# Designing a nanobody against ribosomal protein bS18

The target is small ribosomal subunit protein bS18 from Actinomycetota.

Target sequence: MTRRVPNRRRRRPKGPKTIRKRPCPGCSQMKCDNTKVPYVDYKELDTLGRFISERGKIRSRRVTGACAQYQRRVAIAIKNAREMALLPYTKSPR

Starting nanobody, numbered sequentially along the chain: DVQLQASGGGSVQAGGSLRLSCVASQNINSFLFMGWYRQVPGSQRERVALITDYNTIYAGSVEGRFTISRDNAKNSIYLQMNNLKPEDSAVYYCRAYSGSEYWGQGTQVTVSS

Predicted structure:
């Protein structure tokens, strides 16, 4: 029943499987579910700003500590804010 | 290191006007946004107005009465506060955000009835 196939070159593992070392800033838990991930308003620049770098780019989850779902909601809100001219797509430092 | 110097506070009767100023130690074109916040003792700091390169956002309680503006040549933002009410009394803080956040020292606004 067992068949051995010649090994193909193994794909590189993607980055770390989890990088979260603290509670998600959205749900305040180490492991969020859909019912606890808050809606993100694109006008709430205080919230969105924590997810944007000096150059106006969306920060990775490694930096933000957000769960995948919250990060996605914030990313959508940032994109909406850019379309409404509240935030830039890129920014020169200094 | 970014420094913000807020000024323009004072005492005024209800219905009066004040203009707050905030001078940054660097070119304000580099900030993602700047704004004004206020705090009454015992409460959390609340957002009053924000300004970006392209747009402004106001708290509902001040919309129509307050105007935030920028002067890039002077590295400054301003808050024109008209038709002031006793509820507007607070310490007003200037904020700038560029990936890190920076705060000014605050300026007291007191509106007497």
């Amino acid at each position: 029943m067992t068949r051995r196939v010649p090994n193909r070159r193994r794909r590189r593992p993607k980055g770390p499987k989890t990088i979260r070392k603290r509670p998600c800033p959205g749900c305040s838990q180490m492991k969020c579910d859909n019912t606890k991930v808050p809606y993100v308003d694109y006008k709430e620049l205080d919230t969105l700003g924590r997810f944007i770098s000096e150059r106006g780019k969306i920060r990775s989850r490694r930096v933000t500590g957000a769960c995948a779902q919250y990060q996605r909601r914030v990313a959508i809100a940032i994109k909406n804010a850019r379309e409404m001219a509240l935030l830039p797509y890129t920014k020169s430092p200094r | 290191d970014v420094q913000l110097q807020a000024s323009g506070g004072g005492s005024v009767q209800a219905g009066g006007s004040l203009r707050l100023s905030c001078v940054a130690s660097q070119n304000i074109n580099s900030f993602l946004f700047m704004g004004w916040y206020r705090q009454v003792p015992g409460s959390q700091r609340e957002r009053v107005a924000l300004i970006t390169d392209y747009n402004t956002i106001y708290a509902g309680s001040v919309e129509g009465r307050f105007t935030i503006s920028r002067d890039n040549a002077k590295n400054s933002i301003y808050l024109q506060m008209n038709n002031l009410k006793p509820e507007d009394s607070a310490v007003y803080y200037c904020r700038a955000y560029s990936g890190s956040e920076y705060w000014g020292q605050g300026t007291q606004v007191t509106v007497s009835s």

All structures here are modeled, so every effect on binding is a prediction rather than a measurement.

## Round 1: L32F, F33Y and Y97D

What happens when L32F and F33Y in the binder's CDR1 join Y97D in CDR3? Predicted affinity decreases, and the starting sequence remains the working design.

Originally, L32 sits against target I52, P88 and K91, F33 touches L45, and Y97 hydrogen-bonds to the G49 backbone. The variant cannot be placed reliably on the target, and no single swap can be blamed.

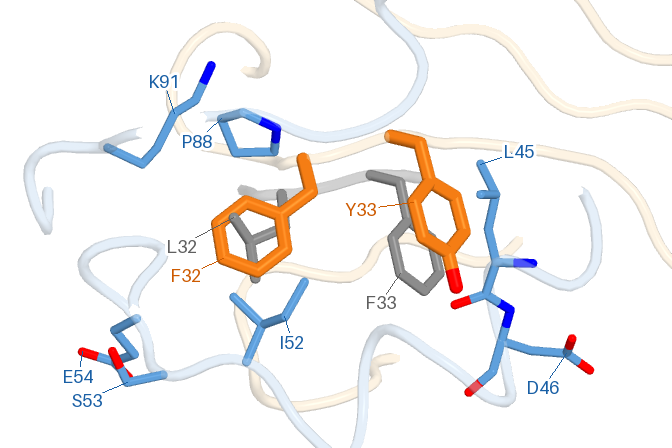
L32F and F33Y near target L45, I52 and P88, with old side chains gray, new ones orange and target residues blue. Here and below, any dashes link polar atoms that lie close in one sampled model; the text follows the consensus of the predictions, so the two can differ.

## Round 2: N55Q

Does lengthening an amide in CDR2 matter? N55Q is expected to enhance affinity and enters the working design.

N55 touches target L86, while Q55 reaches both A85 and L86. The extra methylene probably lets it cover more of this nonpolar patch while keeping a polar tip.

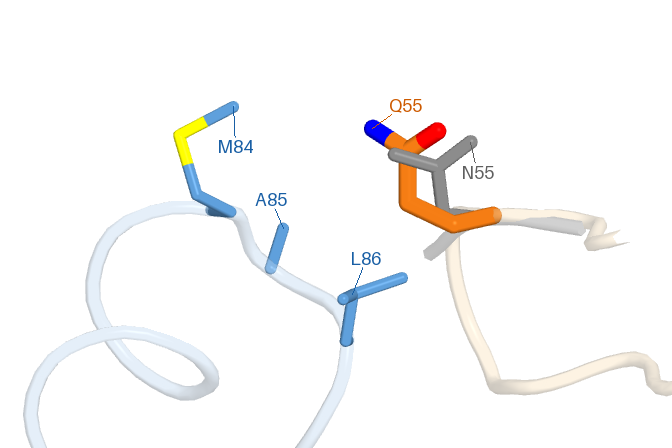
N55Q beside target M84, A85 and L86.

## Round 3: F33L

Can leucine stand in for the CDR1 phenylalanine? F33L is expected to be a much weaker binder and is dropped.

F33 rests on target L45, but with leucine the model finds no dependable binding arrangement. Hydrophobicity alone seems insufficient here.

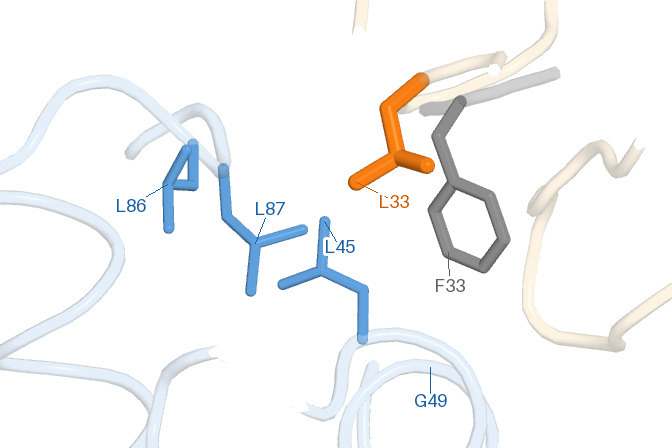
F33L with target L45, G49, L86 and L87.

## Round 4: F33I

What about isoleucine at the same position? This variant is far less likely to bind, by the model, so F33 stays.

Again, a complex with F33 against target L45 gives way to an uncertain placement. Both branched side chains may lack the broad, flat surface that the ring supplies.

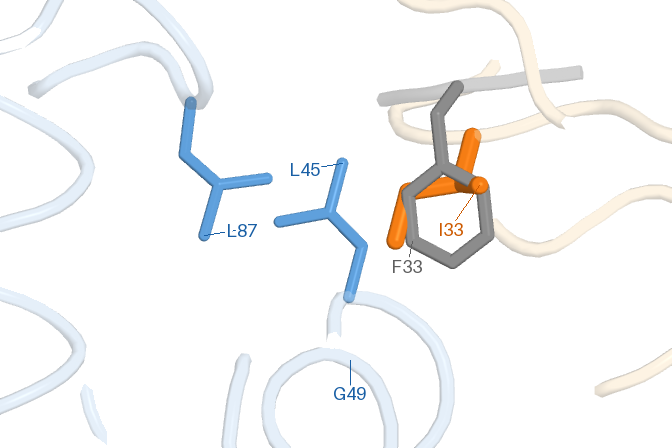
F33I with target L45, G49 and L87.

## Round 5: Y97R

How does arginine compare with tyrosine in CDR3? Predicted affinity increases sharply, and Y97R is carried forward.

R97 keeps tyrosine's packing and hydrogen bond at target G49 and adds contact with R50. Binder S30 also gains contact with P93. Arginine's reach may outweigh the cost of bringing a positive charge near target R59.

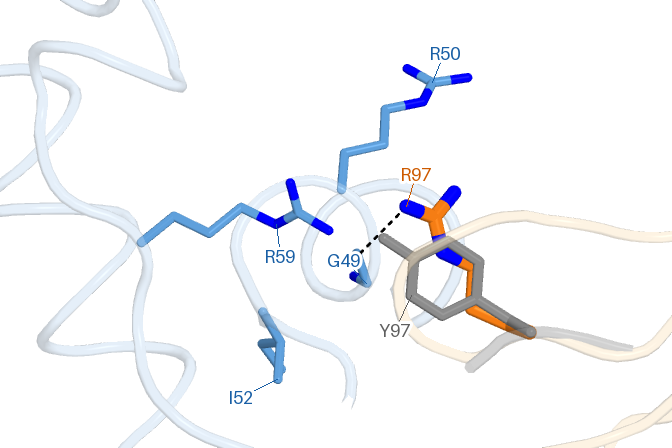
Y97R among target G49, R50, I52 and R59.

## Round 6: N29Y, D53Q and R95Y

What follows from combining N29Y in CDR1, D53Q in CDR2 and R95Y in CDR3? The set is predicted to be severely damaging and is discarded.

Binder N29 loses its backbone hydrogen bond to target K91, D53 its salt bridge to K91, and R95 its salt bridge to D46. Contacts from S30 to target P93 and Q55 to the M84 backbone also go, though F33 gains L87. Losing two links to K91 may matter, but these swaps are not separated.

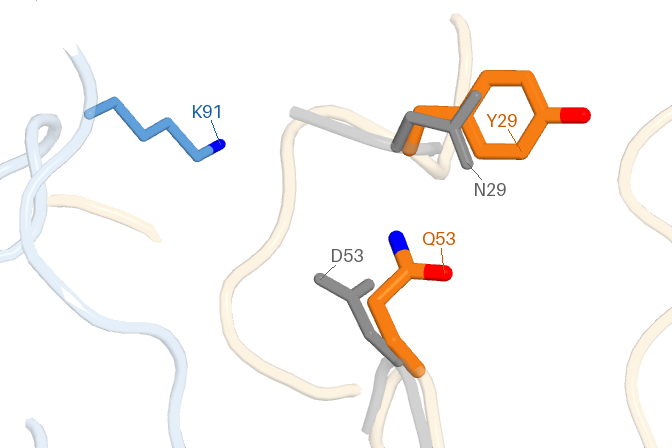
N29Y and D53Q near target K91.

## Round 7: S100R

Does another arginine in CDR3 make a difference? S100R is predicted to be tolerated, with no clear gain, and is not kept.

Neither side chain holds a steady contact with the target, which probably explains the indifference.

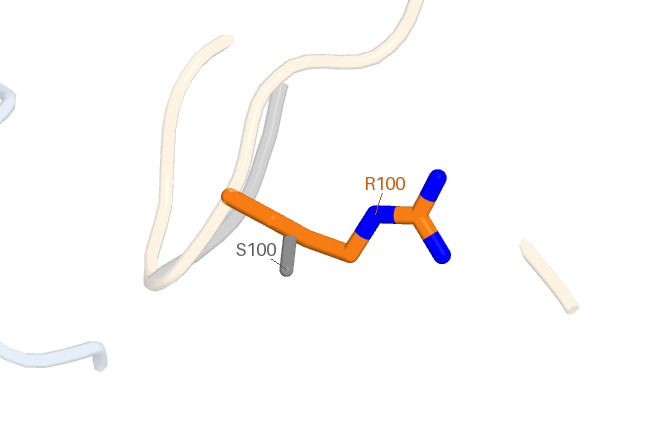
S100R, with no target residue close enough to draw.

## Round 8: N27K

What does a lysine in CDR1 do? Predicted affinity stays about level, so the working design retains N27.

Both asparagine and lysine only graze target R94, apparently too lightly for the added charge to count.

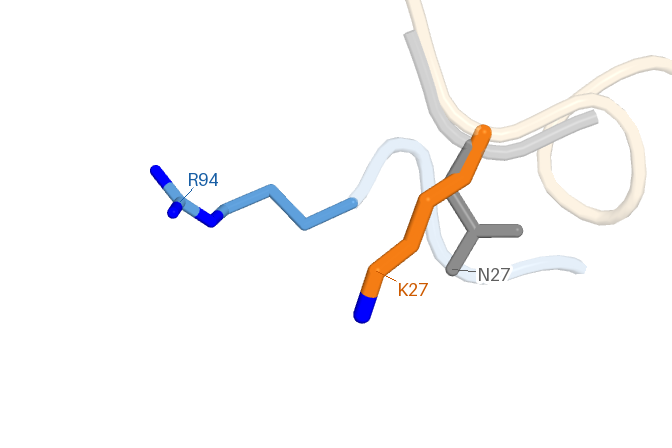
N27K near target R94.

## Round 9: Q55R, I57V and R97L

How do Q55R and I57V in CDR2 fare alongside R97L in CDR3? They are expected to reduce affinity greatly, and none is adopted.

R55 keeps glutamine's hydrogen bond to the target M84 backbone and its contact with L86, but loses A85. I57 lies against L45 and L86, whereas the shorter valine just brushes L86. L97 still touches G49 but loses the hydrogen bond and R50. Thinner packing at several places is a plausible cause.

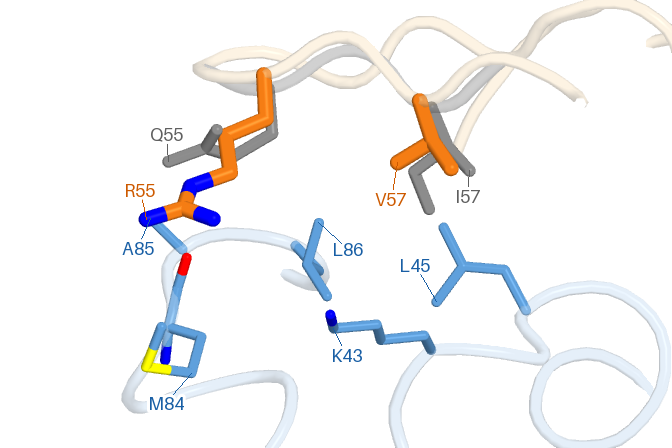
Q55R and I57V with target K43, L45, M84, A85 and L86.

## Round 10: R97E

What if the charge at binder position 97 is reversed? R97E is expected to be a weaker binder, so arginine stays.

Glutamate touches target G49 but gives up the backbone hydrogen bond and the R50 contact. It forms no salt bridge with R50 or R59, suggesting that fit matters more here than opposite charge.

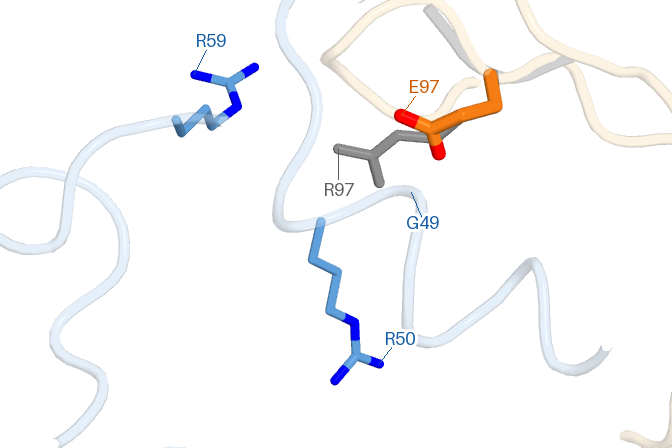
R97E near target G49, R50 and R59.

## Round 11: R95H

Can histidine replace this CDR3 arginine? The variant is about as likely to bind, by the model, and the working design is unchanged.

The salt bridge from R95 to target D46 disappears, while binder F33 gains contact with L87. Either the bridge contributes little or the new packing offsets its loss.

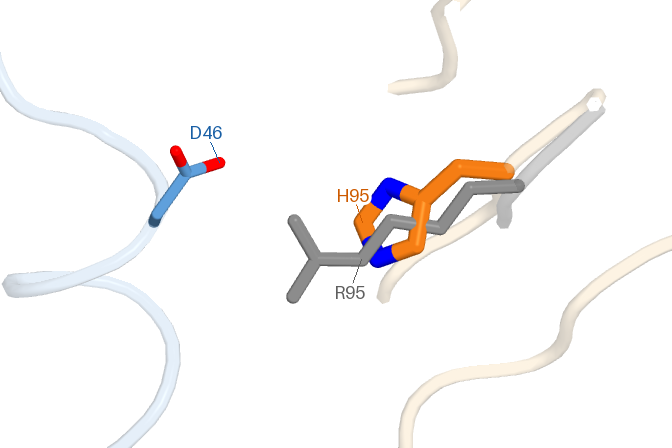
R95H near target D46.

## Round 12: N29R

How does CDR1 respond to arginine at position 29? N29R is expected to leave affinity essentially unchanged and is set aside.

Both residues make the same backbone hydrogen bond with target K91, an interaction that needs no particular side-chain group.

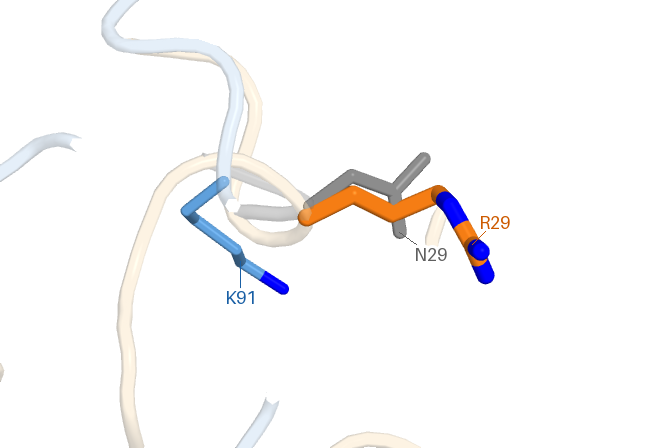
N29R beside target K91.

## Round 13: L50I, R95M and E101R

What comes of L50I in CDR2 with R95M and E101R in CDR3? The combination is predicted to be advantageous, and all three join the working design.

I50 preserves leucine's contact with target L45. M95 gives up the D46 salt bridge and only skims that residue, as does R101, where glutamate had no steady contact. Binder F33 now also reaches G49 and L87, while R97 loses both its G49 hydrogen bond and its closeness to R59. Fuller packing around F33 may help, but no swap earns individual credit.

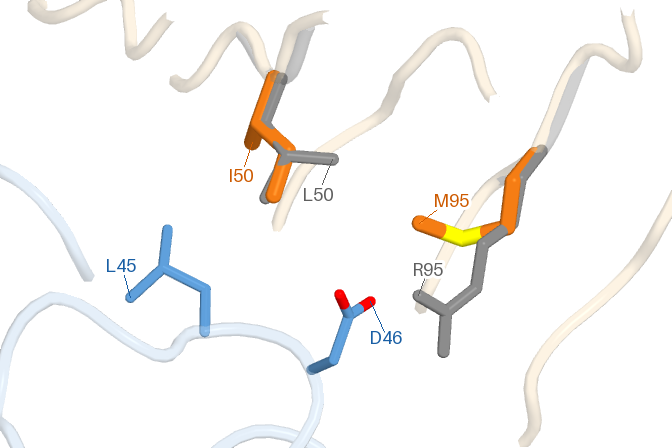
L50I and R95M with target L45 and D46.

## Round 14: F31M, F33M and G99S

What is the effect of F31M and F33M in CDR1, plus G99S in CDR3? Predicted affinity decreases steeply, and the set is rejected.

M31 loses the backbone hydrogen bond to target K91, and M33 keeps L45 but not G49 or L87. S99 trades glycine's backbone hydrogen bond to R59 for contact with E54. Target D46 gains a salt bridge with binder R97 but loses its bonds to framework Y37 and R47. The result fits the earlier F33 swaps, though any of these changes could contribute.

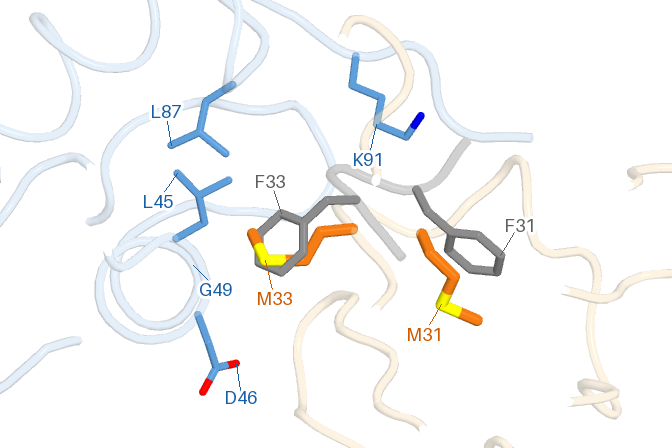
F33M and F31M with target L45, D46, G49, L87 and K91.

## Round 15: F33Y, R97K and S100E

How does F33Y in CDR1 combine with R97K and S100E in CDR3? This variant is less likely to bind, by the model, and is not retained.

Y33 adds a hydrogen bond to the target L45 backbone but loses G49, and binder I50 loses L45. K97 hydrogen-bonds to the G49 backbone while sitting near the like-charged R59. E100 lacks serine's faint contact with R59. The new hydrogen bonds may not repay the lost packing.

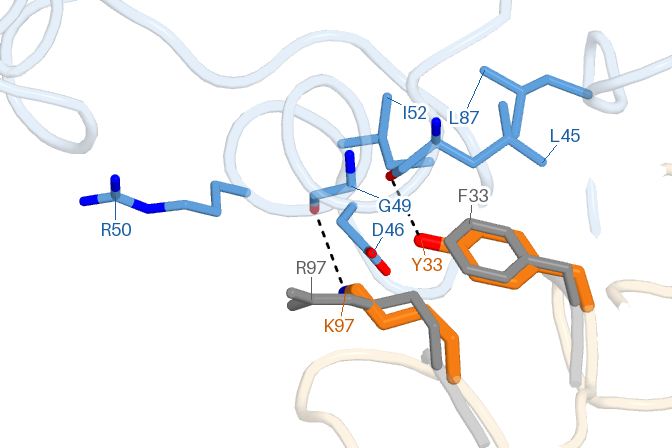
F33Y and R97K among target L45, D46, G49, R50, I52 and L87.

## Round 16: Q55L

What does a nonpolar side chain do at this CDR2 position? Q55L is expected to reduce affinity, so glutamine stays.

Both residues lie against target A85 and L86, so the contacts leave the drop unexplained. Glutamine's hydrogen bond to the M84 backbone, seen in some models, might play a part.

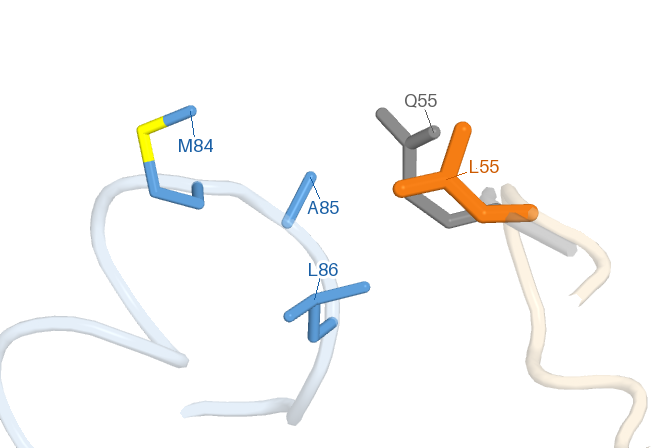
Q55L beside target M84, A85 and L86.

## What this target wants from a binder

The best design, from round 13, carries L50I, N55Q, R95M, Y97R and E101R. It is expected to be a much stronger binder than the start, and its interface is modeled with confidence.

Final sequence: DVQLQASGGGSVQAGGSLRLSCVASQNINSFLFMGWYRQVPGSQRERVAIITDYQTIYAGSVEGRFTISRDNAKNSIYLQMNNLKPEDSAVYYCMARSGSRYWGQGTQVTVSS

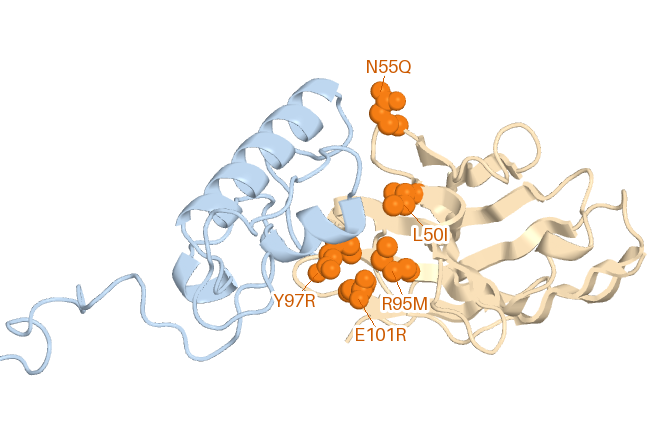
The final complex, with the target pale blue, the binder pale orange and side chains that differ from the start as orange spheres.

The predictions favor nonpolar cover for target L45, L86 and L87, led by phenylalanine at binder position 33 and supported by I50 and I57. They prefer glutamine at 55, against target A85 and L86, and arginine at 97, against G49.

Around this core, the best model pairs binder Y37 and R47 with target D46, R47 with E44, and D53 with K91. L32 rests on target I52 and P88, while backbone hydrogen bonds link binder N29 and F31 to K91, and G99 to R59. These contacts seem worth preserving, although no single swap establishes their value.

The predictions argue against leucine or isoleucine at binder position 33, leucine at 55 and glutamate at 97. Positive charge added at 27, 29 or 100 brings no expected gain, and the salt bridge from position 95 appears dispensable.